Designing a nanobody against a DUF433 domain-containing protein

The surface covered by this nanobody combined helices and loops, with hydrophobic patches lying beside charged and polar side chains. It belonged to a DUF433 domain-containing protein from a Chloroflexota bacterium. All structures and binding effects described here were computed, and none was measured.

Target: MPSGNQRPEFLTEHPHIIRLQGVHGGRPIVRGTGVSVQTIVALFKQNVSPEQIVEDYDGDLTFAQVYDALSYYYDHPGEIDQYLEENRAALEQGWQPPVSS

Starting nanobody: QVQLVESGGGSVQAGGSLRLSCAASGQTVSKYNIGWFRQAPGKEREGVAALVIESGTTYYADSVKGRFTVSLDNAKNTVYLQMNSLKPEDTALYYCAALHPLLPGQLGLNAYDYWGQGTQVTVSA

Co-folded model of the target and the binder:
């Protein structure tokens, strides 16, 4: 499991949510994992239930972590929504499909 | 959890070829969207190529299009980056990264959750 021992951890008011320098550009992640809050929020917005998210991550996430990420989102919706928009815009601006299909 | 290990880097002269491998363990690599990224000394990490697993669609940065190809080998649980016609500008530490397959529109640098440690590619003039 990744730890903050070699990277500075920046805590938030949410006990499972931290930032790590250089990880996801400093965006909030679930502590002790490589999973970002934005990923959990994006899945939730596509109607993937917290139960299914926990199952999809096959033991890498607990319910407490998933719900804490969603709680972070509702405290900081503008922040997370901006990250999701930046991720989507990066696809449209920097990537081209192959010319043949 | 998926763990990613890159290999196949090395030194090559301009015009040469290398094939990088992104070997996955802990999970089947075809369970994820895979991206290739690179970082040259003193520069920001940038996207190189991506494979959207659900559709099979591949994406390439303009600077590598026509020279680099992503492919999947399910039997070896590995994604490859074939790099042809290499240029000194391709010199960088190359990383693979994985993203949940339900998020194909989220392929930017900061979207990927799981990362390998990188493999160095050096292209001499």
């Amino acid at each position: 499991m990744p730890s903050g021992n070699q990277r500075p951890e920046f805590l938030t008011e949410h006990p499972h949510i931290i930032r790590l320098q250089g990880v996801h550009g400093g965006r909030p992640i679930v502590r002790g994992t490589g999973v970002s809050v934005q990923t959990i929020v994006a899945l939730f917005k596509q109607n993937v239930s917290p139960e299914q998210i926990v199952e999809d991550y096959d033991g890498d996430l607990t319910f407490a972590q998933v719900y804490d990420a969603l709680s972070y989102y509702y405290d900081h919706p503008g922040e997370i929504d901006q990250y999701l928009e930046e991720n989507r815009a990066a696809l449209e601006q920097g990537w081209q499909p192959p010319v043949s299909s | 959890q998926v763990q990613l290990v890159e290999s196949g880097g090395g030194s090559v002269q301009a015009g040469g070829s290398l094939r990088l491998s992104c070997a996955a363990s802990g999970q089947t690599v075809s369970k994820y969207n895979i991206g290739w990224f690179r970082q040259a000394p003193g520069k920001e990490r940038e996207g190189v190529a991506a494979l959207v697993i659900e559709s099979g669609t591949t994406y390439y940065a303009d600077s590598v299009k026509g020279r680099f190809t992503v492919s999947l080998d399910n039997a070896k649980n590995t994604v490859y980056l074939q790099m042809n016609s290499l240029k000194p500008e391709d010199t960088a530490l190359y990383y693979c990264a994985a993203l949940h397959p339900l998020l194909p529109g989220q392929l930017g640098l900061n979207a990927y959750d799981y990362w390998g440690q990188g493999t160095q590619v050096t292209v001499s003039a």

Numbering is sequential along each chain and follows no antibody scheme. At the start, the binder's CDR3 made most of the contacts, lying against target T39, A42 and L43 and reaching H24, R27, D56 and N87, while CDR2 rested on target L91 and W95. Each variant was built from, and compared with, the best design so far, called the template. All mutations were in the binder.

1. The modeled complex suggested that L102→R + N110→D greatly tightened binding. Binder L102 had packed on target L43 and hydrogen-bonded through its backbone to Q46. Arginine kept L43, extended to target V48 and Q52, and formed a salt bridge with D56. At binder 110, aspartate gave up hydrogen bonds to target H24 and G25 but formed a salt bridge with R27. The pose shifted, and binder Y59 and L107 left target L91. Charge pairing plausibly drove the gain, though neither mutation was tested alone. This variant became the template.

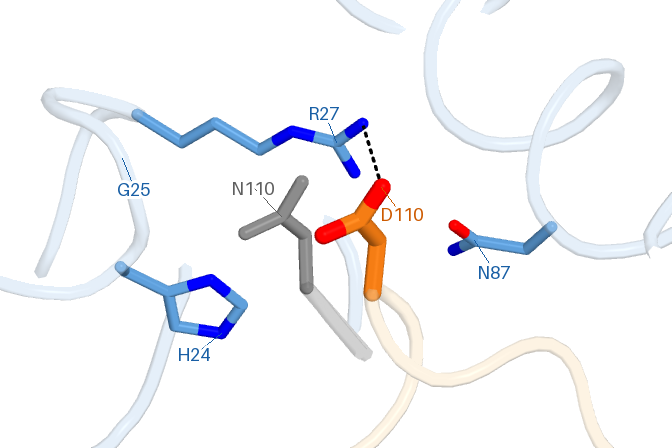
N110→D near target H24, G25, R27 and N87, with the old side chain gray, the new one orange and target residues blue. The close-ups each come from a single predicted structure, whose polar contacts are dashed; a bond that most other predictions lack is treated as absent in the text.

2. Y114→D, when placed in the template, seemed highly unfavorable to predicted binding. Binder Y114 had packed on target G34, and with aspartate the complex could not be modeled reliably. Glycine leaves backbone exposed for a flat ring to cover, so a short, charged side chain was probably a poor substitute. The template was kept.

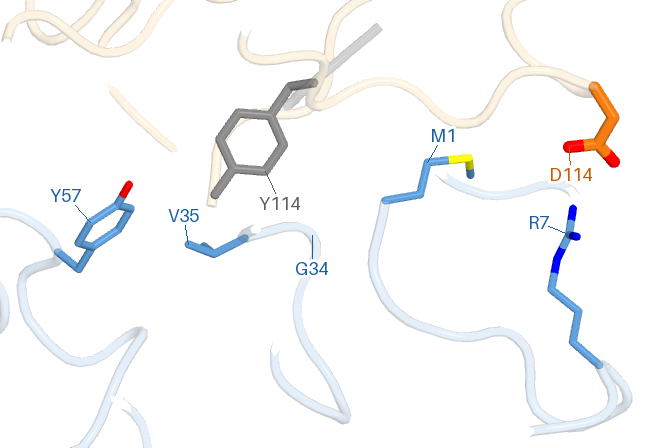
Y114→D, overlaid on the template's pose, near target G34, V35 and Y57.

3. After T58→L + Y59→L, the predicted affinity was much lower. Both CDR2 residues had only grazed the target, T58 near its Q96, P97 and P98, and Y59 near its W95 and Q96. The variant had no dependable placement, a result that such light contacts did not explain. Both mutations were dropped.

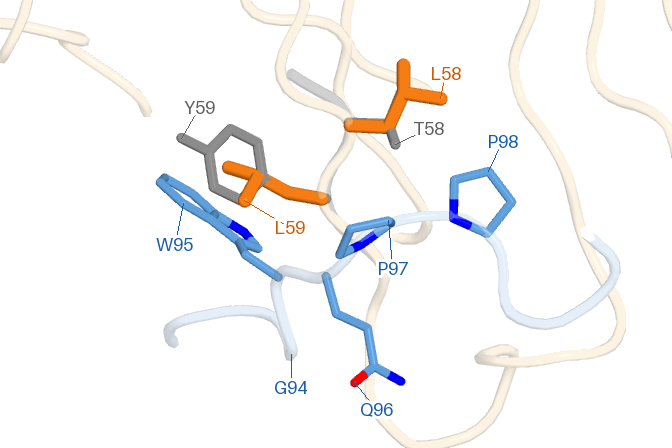
T58→L + Y59→L, overlaid on the template's pose, beside target residues G94 to P98.

4. H100→R + Y112→F was modeled next, and it appeared to impair binding severely. Binder H100 had packed against target L43, D56 and Y57 and hydrogen-bonded to D56, whereas Y112 merely brushed target H24. No credible complex emerged. Arginine could in principle pair with the aspartate, but it may have been too long for a site that suited a compact ring. The phenylalanine's share was unknown, and the template stood.

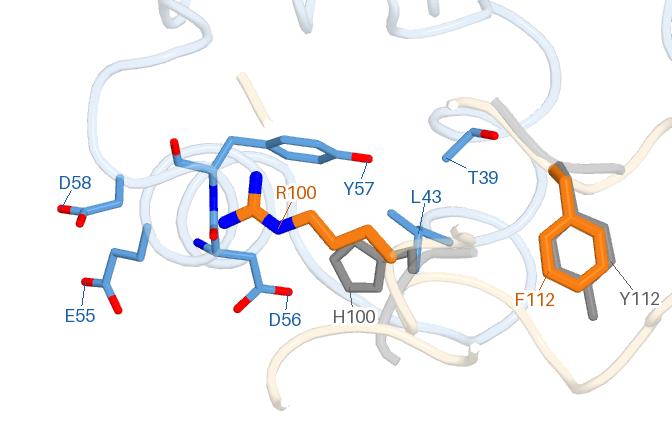
H100→R + Y112→F, overlaid on the template's pose, with target L43, D56 and Y57.

5. The L103→Y + D110→N variant was predicted to bind far worse. Binder L103 had sat on target A42 and L43, and D110 had paired with target R27. The new pose was too uncertain to read. Tyrosine may have crowded the hydrophobic patch, while asparagine removed the charge needed for the salt bridge. Neither was retained.

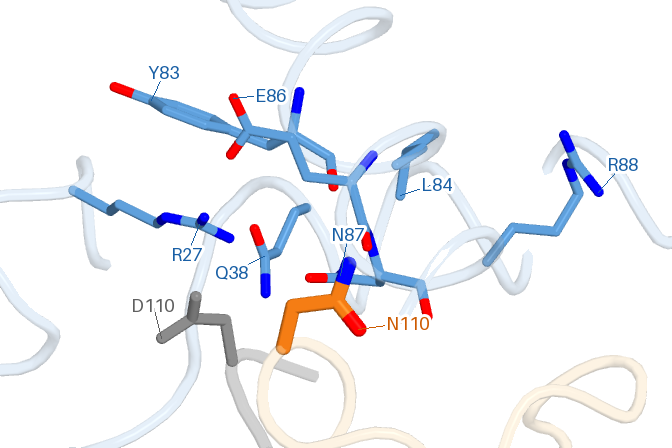
D110→N, overlaid on the template's pose, near target R27, Q38 and N87.

6. Modeling suggested that Y59→F + R102→L loosened binding considerably, leaving no trustworthy pose. Binder Y59 lost only a hydroxyl at a marginal contact, but leucine at 102 could not form arginine's salt bridge with target D56. That loss was the likelier cause, although the starting design had bound in the model with leucine there, so context probably mattered. The template was unchanged.

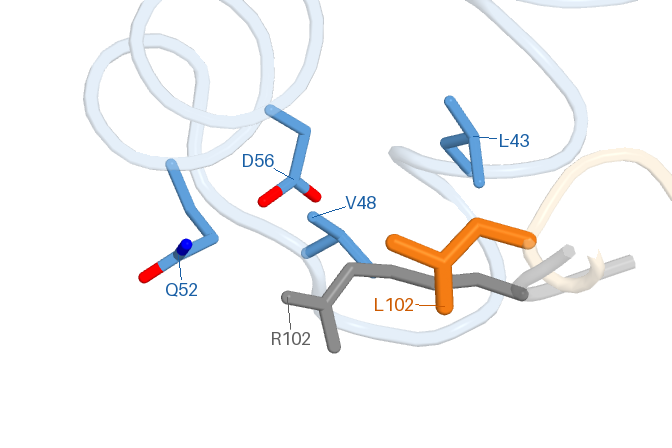
R102→L among target L43, V48, Q52 and D56.

7. In the model, Y112→R + D113→N seemed strongly unfavorable to binding. Binder Y112 had been peripheral, but D113 had hydrogen-bonded to target H24, S36 and T39 and packed on V35. The variant found no clear position. Asparagine replaces one accepting oxygen with a donor group, which may have upset this network, though the arginine could also have contributed. The pair was discarded.

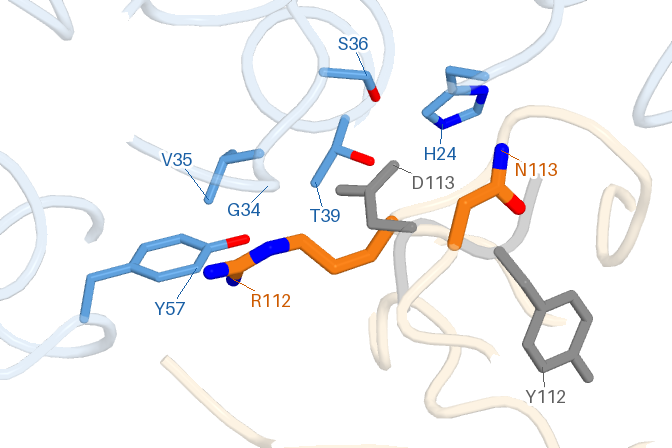
Y112→R + D113→N, overlaid on the template's pose, near target H24, S36 and T39.

8. After Y112→R + Y114→E, the computed affinity fell sharply, and the binding mode was unresolved. Binder Y112 had lain lightly against target H24, and Y114 against target G34. As in variant 2, an acid replaced the ring at 114, consistent with a need for packing there. Since arginine at 112 never appeared alone, its own effect remained open. The template stayed.

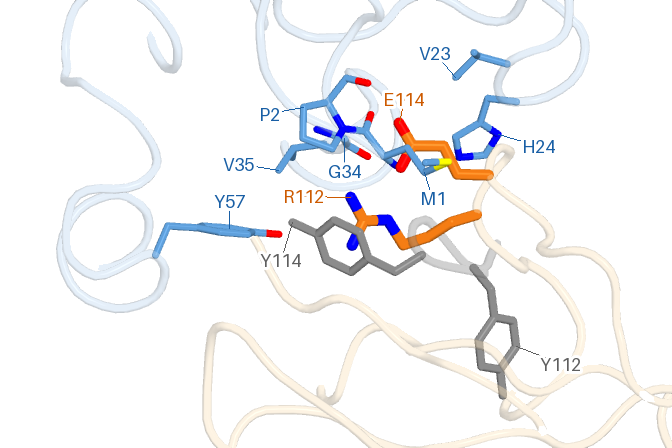
Y112→R + Y114→E, overlaid on the template's pose, near target H24, G34 and V35.

9. The model of D110→S + D113→Q indicated badly impaired binding, with no convincing arrangement of the chains. Serine could not supply the charge that binder D110 had offered target R27. Glutamine, longer than binder D113 and neutral, probably fitted the hydrogen bonds to target S36 and T39 less well. Both aspartates were kept.

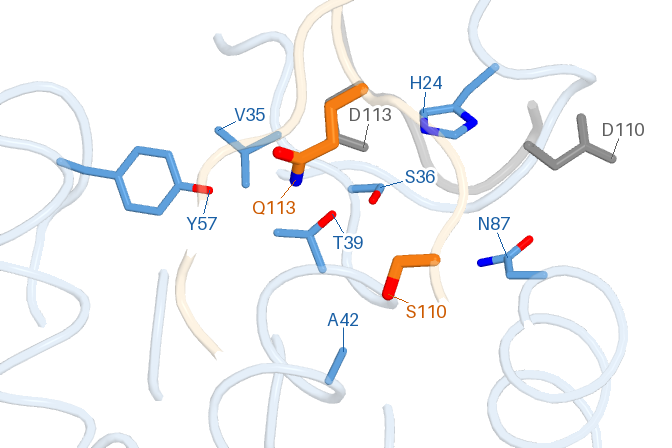
D110→S + D113→Q, overlaid on the template's pose, with target H24, S36, T39 and N87.

10. The E54→R + Q106→Y variant was predicted to bind better. Binder 54 made no lasting target contact before or after. Binder Q106 had packed on target W95, and tyrosine kept that packing while adding a hydrogen bond from its backbone. Elsewhere, the backbone of binder Y112 bonded to target H24, and R102 lost its packing on target D56 but kept the salt bridge. A ring may have suited the tryptophan's broad face, although the arginine could have helped indirectly. Both mutations entered the template.

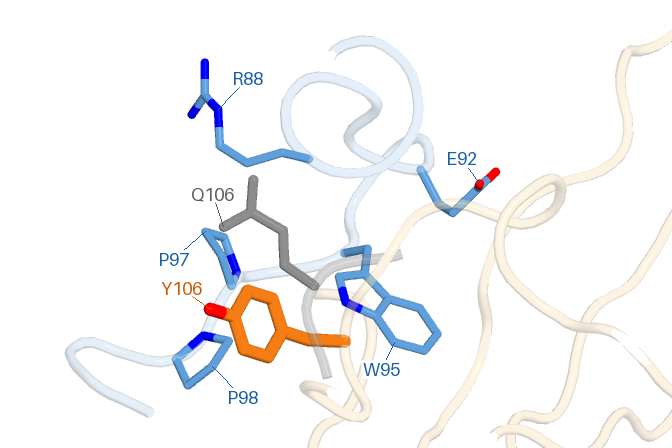
Q106→Y near target R88, E92, W95 and P97.

11. The modeled complex suggested that P101→W tightened binding. Neither proline nor tryptophan held a persistent contact with the target, and the backbone hydrogen bond from binder Y112 to target H24 disappeared. The contacts therefore did not explain the gain, which might have reflected a change in the shape of CDR3. This variant became the template.

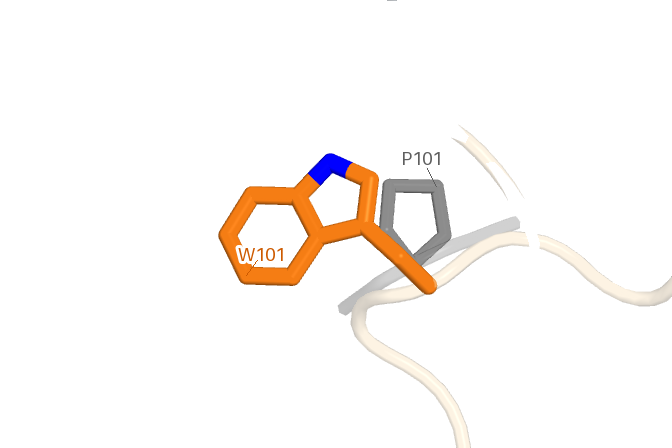
P101→W, with no target residue close enough to be drawn.

12. Y59→N + G108→K seemed largely inconsequential for predicted binding. Binder 59 moved from target P97 to G94. Binder G108 had shared a backbone hydrogen bond with target N87, whereas lysine packed on E86, N87 and A90 but brought its positive charge close to R27. The pose shifted, with binder L103 gaining target T39 and binder A50 losing target W95, among other changes. Gains and losses perhaps canceled, and the template was retained.

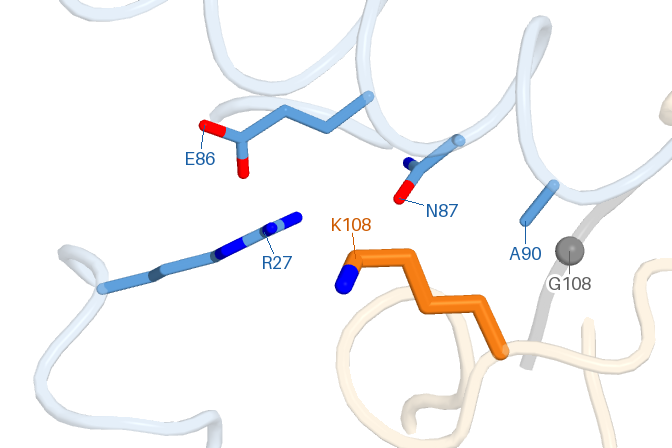
G108→K among target R27, E86, N87 and A90.

13. After K31→R + L103→D, the predicted affinity was far lower, and the binder could not be placed with confidence. Binder K31, in CDR1, had formed a salt bridge with target D58, which arginine could in principle preserve. Aspartate at 103 was the more suspect, since it put a charge where leucine had covered target A42 and L43. Neither was carried forward.

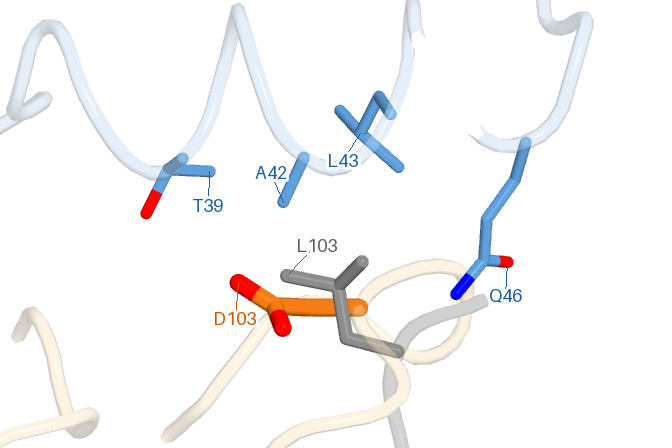
L103→D, overlaid on the template's pose, beside target T39, A42, L43 and Q46.

14. Y59→M + L107→Q, as modeled, appeared to leave binding about the same. Methionine spread across target W95, Q96 and P97, where tyrosine had packed only on P97. Binder L107 had packed on target N87, but glutamine only skimmed that helix, while binder L103 gained target T39. Broader packing may have offset the lost contact, or both positions may have mattered little. The template remained.

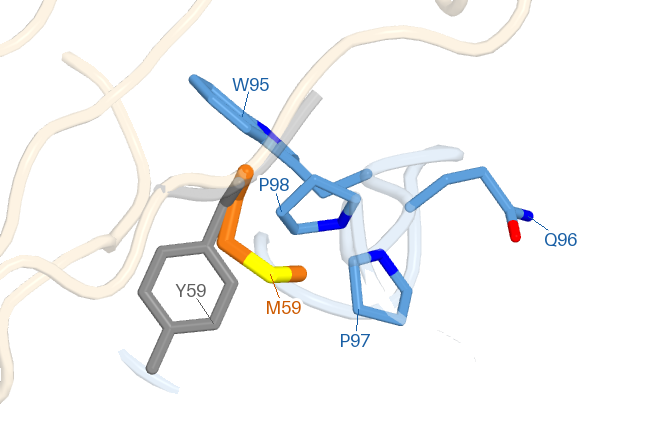
Y59→M beside target W95, Q96, P97 and P98.

15. The R102→T + D113→Y variant was expected to bind much worse, and its pose was unreliable. Threonine lacked the reach and charge with which binder R102 had engaged target D56. Tyrosine was probably too bulky for the site beside target S36 and T39 where D113 had hydrogen-bonded. Either could have caused the drop, and both were set aside.

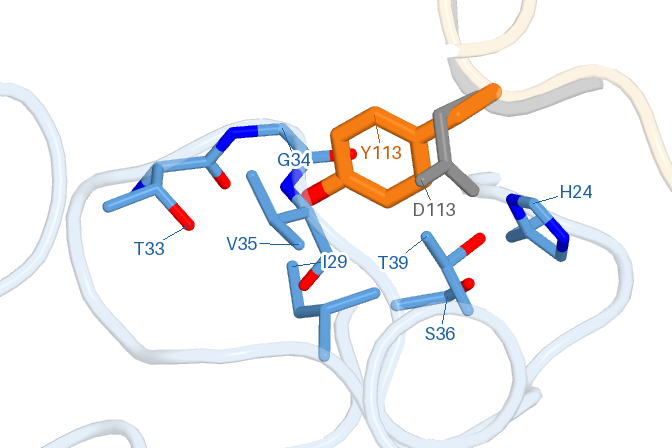
D113→Y, overlaid on the template's pose, near target H24, V35, S36 and T39.

16. Modeling suggested that K31→F + R102→Y greatly loosened binding, with no well-defined complex. Binder K31 and R102 had formed salt bridges with target D58 and D56, respectively. Aromatic rings could offer packing but no counter-charge, which probably left this acidic stretch poorly matched. The template was kept.

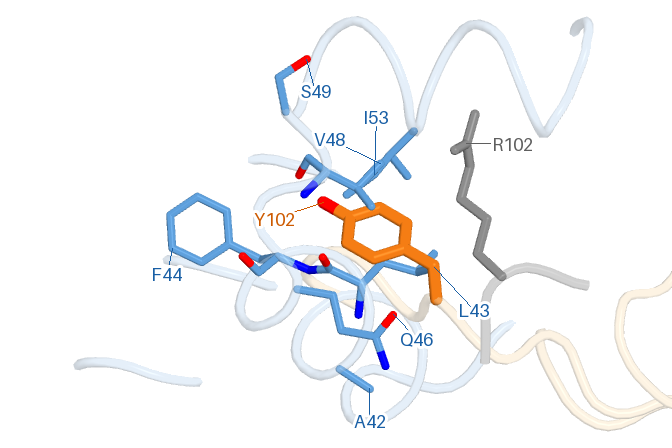
R102→Y, overlaid on the template's pose, near target L43, Q46 and V48.

The best design overall was variant 11, carrying E54→R + P101→W + L102→R + Q106→Y + N110→D. It was predicted to bind far better than the starting nanobody, with a confidently modeled interface in which binder Y106 now rested on target L91.

Final nanobody: QVQLVESGGGSVQAGGSLRLSCAASGQTVSKYNIGWFRQAPGKEREGVAALVIRSGTTYYADSVKGRFTVSLDNAKNTVYLQMNSLKPEDTALYYCAALHWRLPGYLGLDAYDYWGQGTQVTVSA

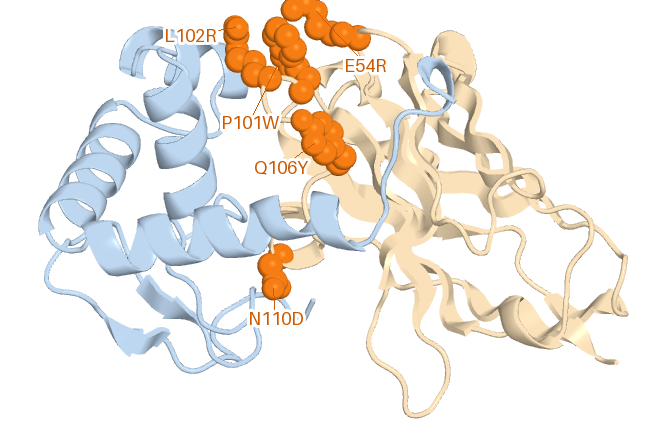
The whole final complex, with the target pale blue, the binder pale orange and side chains that differ from the start as orange spheres.

Against this target, the predictions favored a CDR3 that combined matched charges with close packing. On the binder, that meant arginine at 102 for target D56, aspartate at 110 for target R27, and aspartate at 113 for target S36 and T39, supported by lysine at 31 for target D58. They also favored binder H100 against target L43, D56 and Y57, leucine at 103 on the target's A42 and L43 patch, and tyrosines at 106 and 114 against target L91 and G34. Tryptophan at binder 101 helped for no evident reason, while 59, 107 and 108 tolerated some substitutions. The predictions argued against removing the paired charges, putting acids at 103 or 114, and enlarging 100, 103 or 113. Most of this evidence came from double mutations, with only P101→W and Y114→D modeled singly.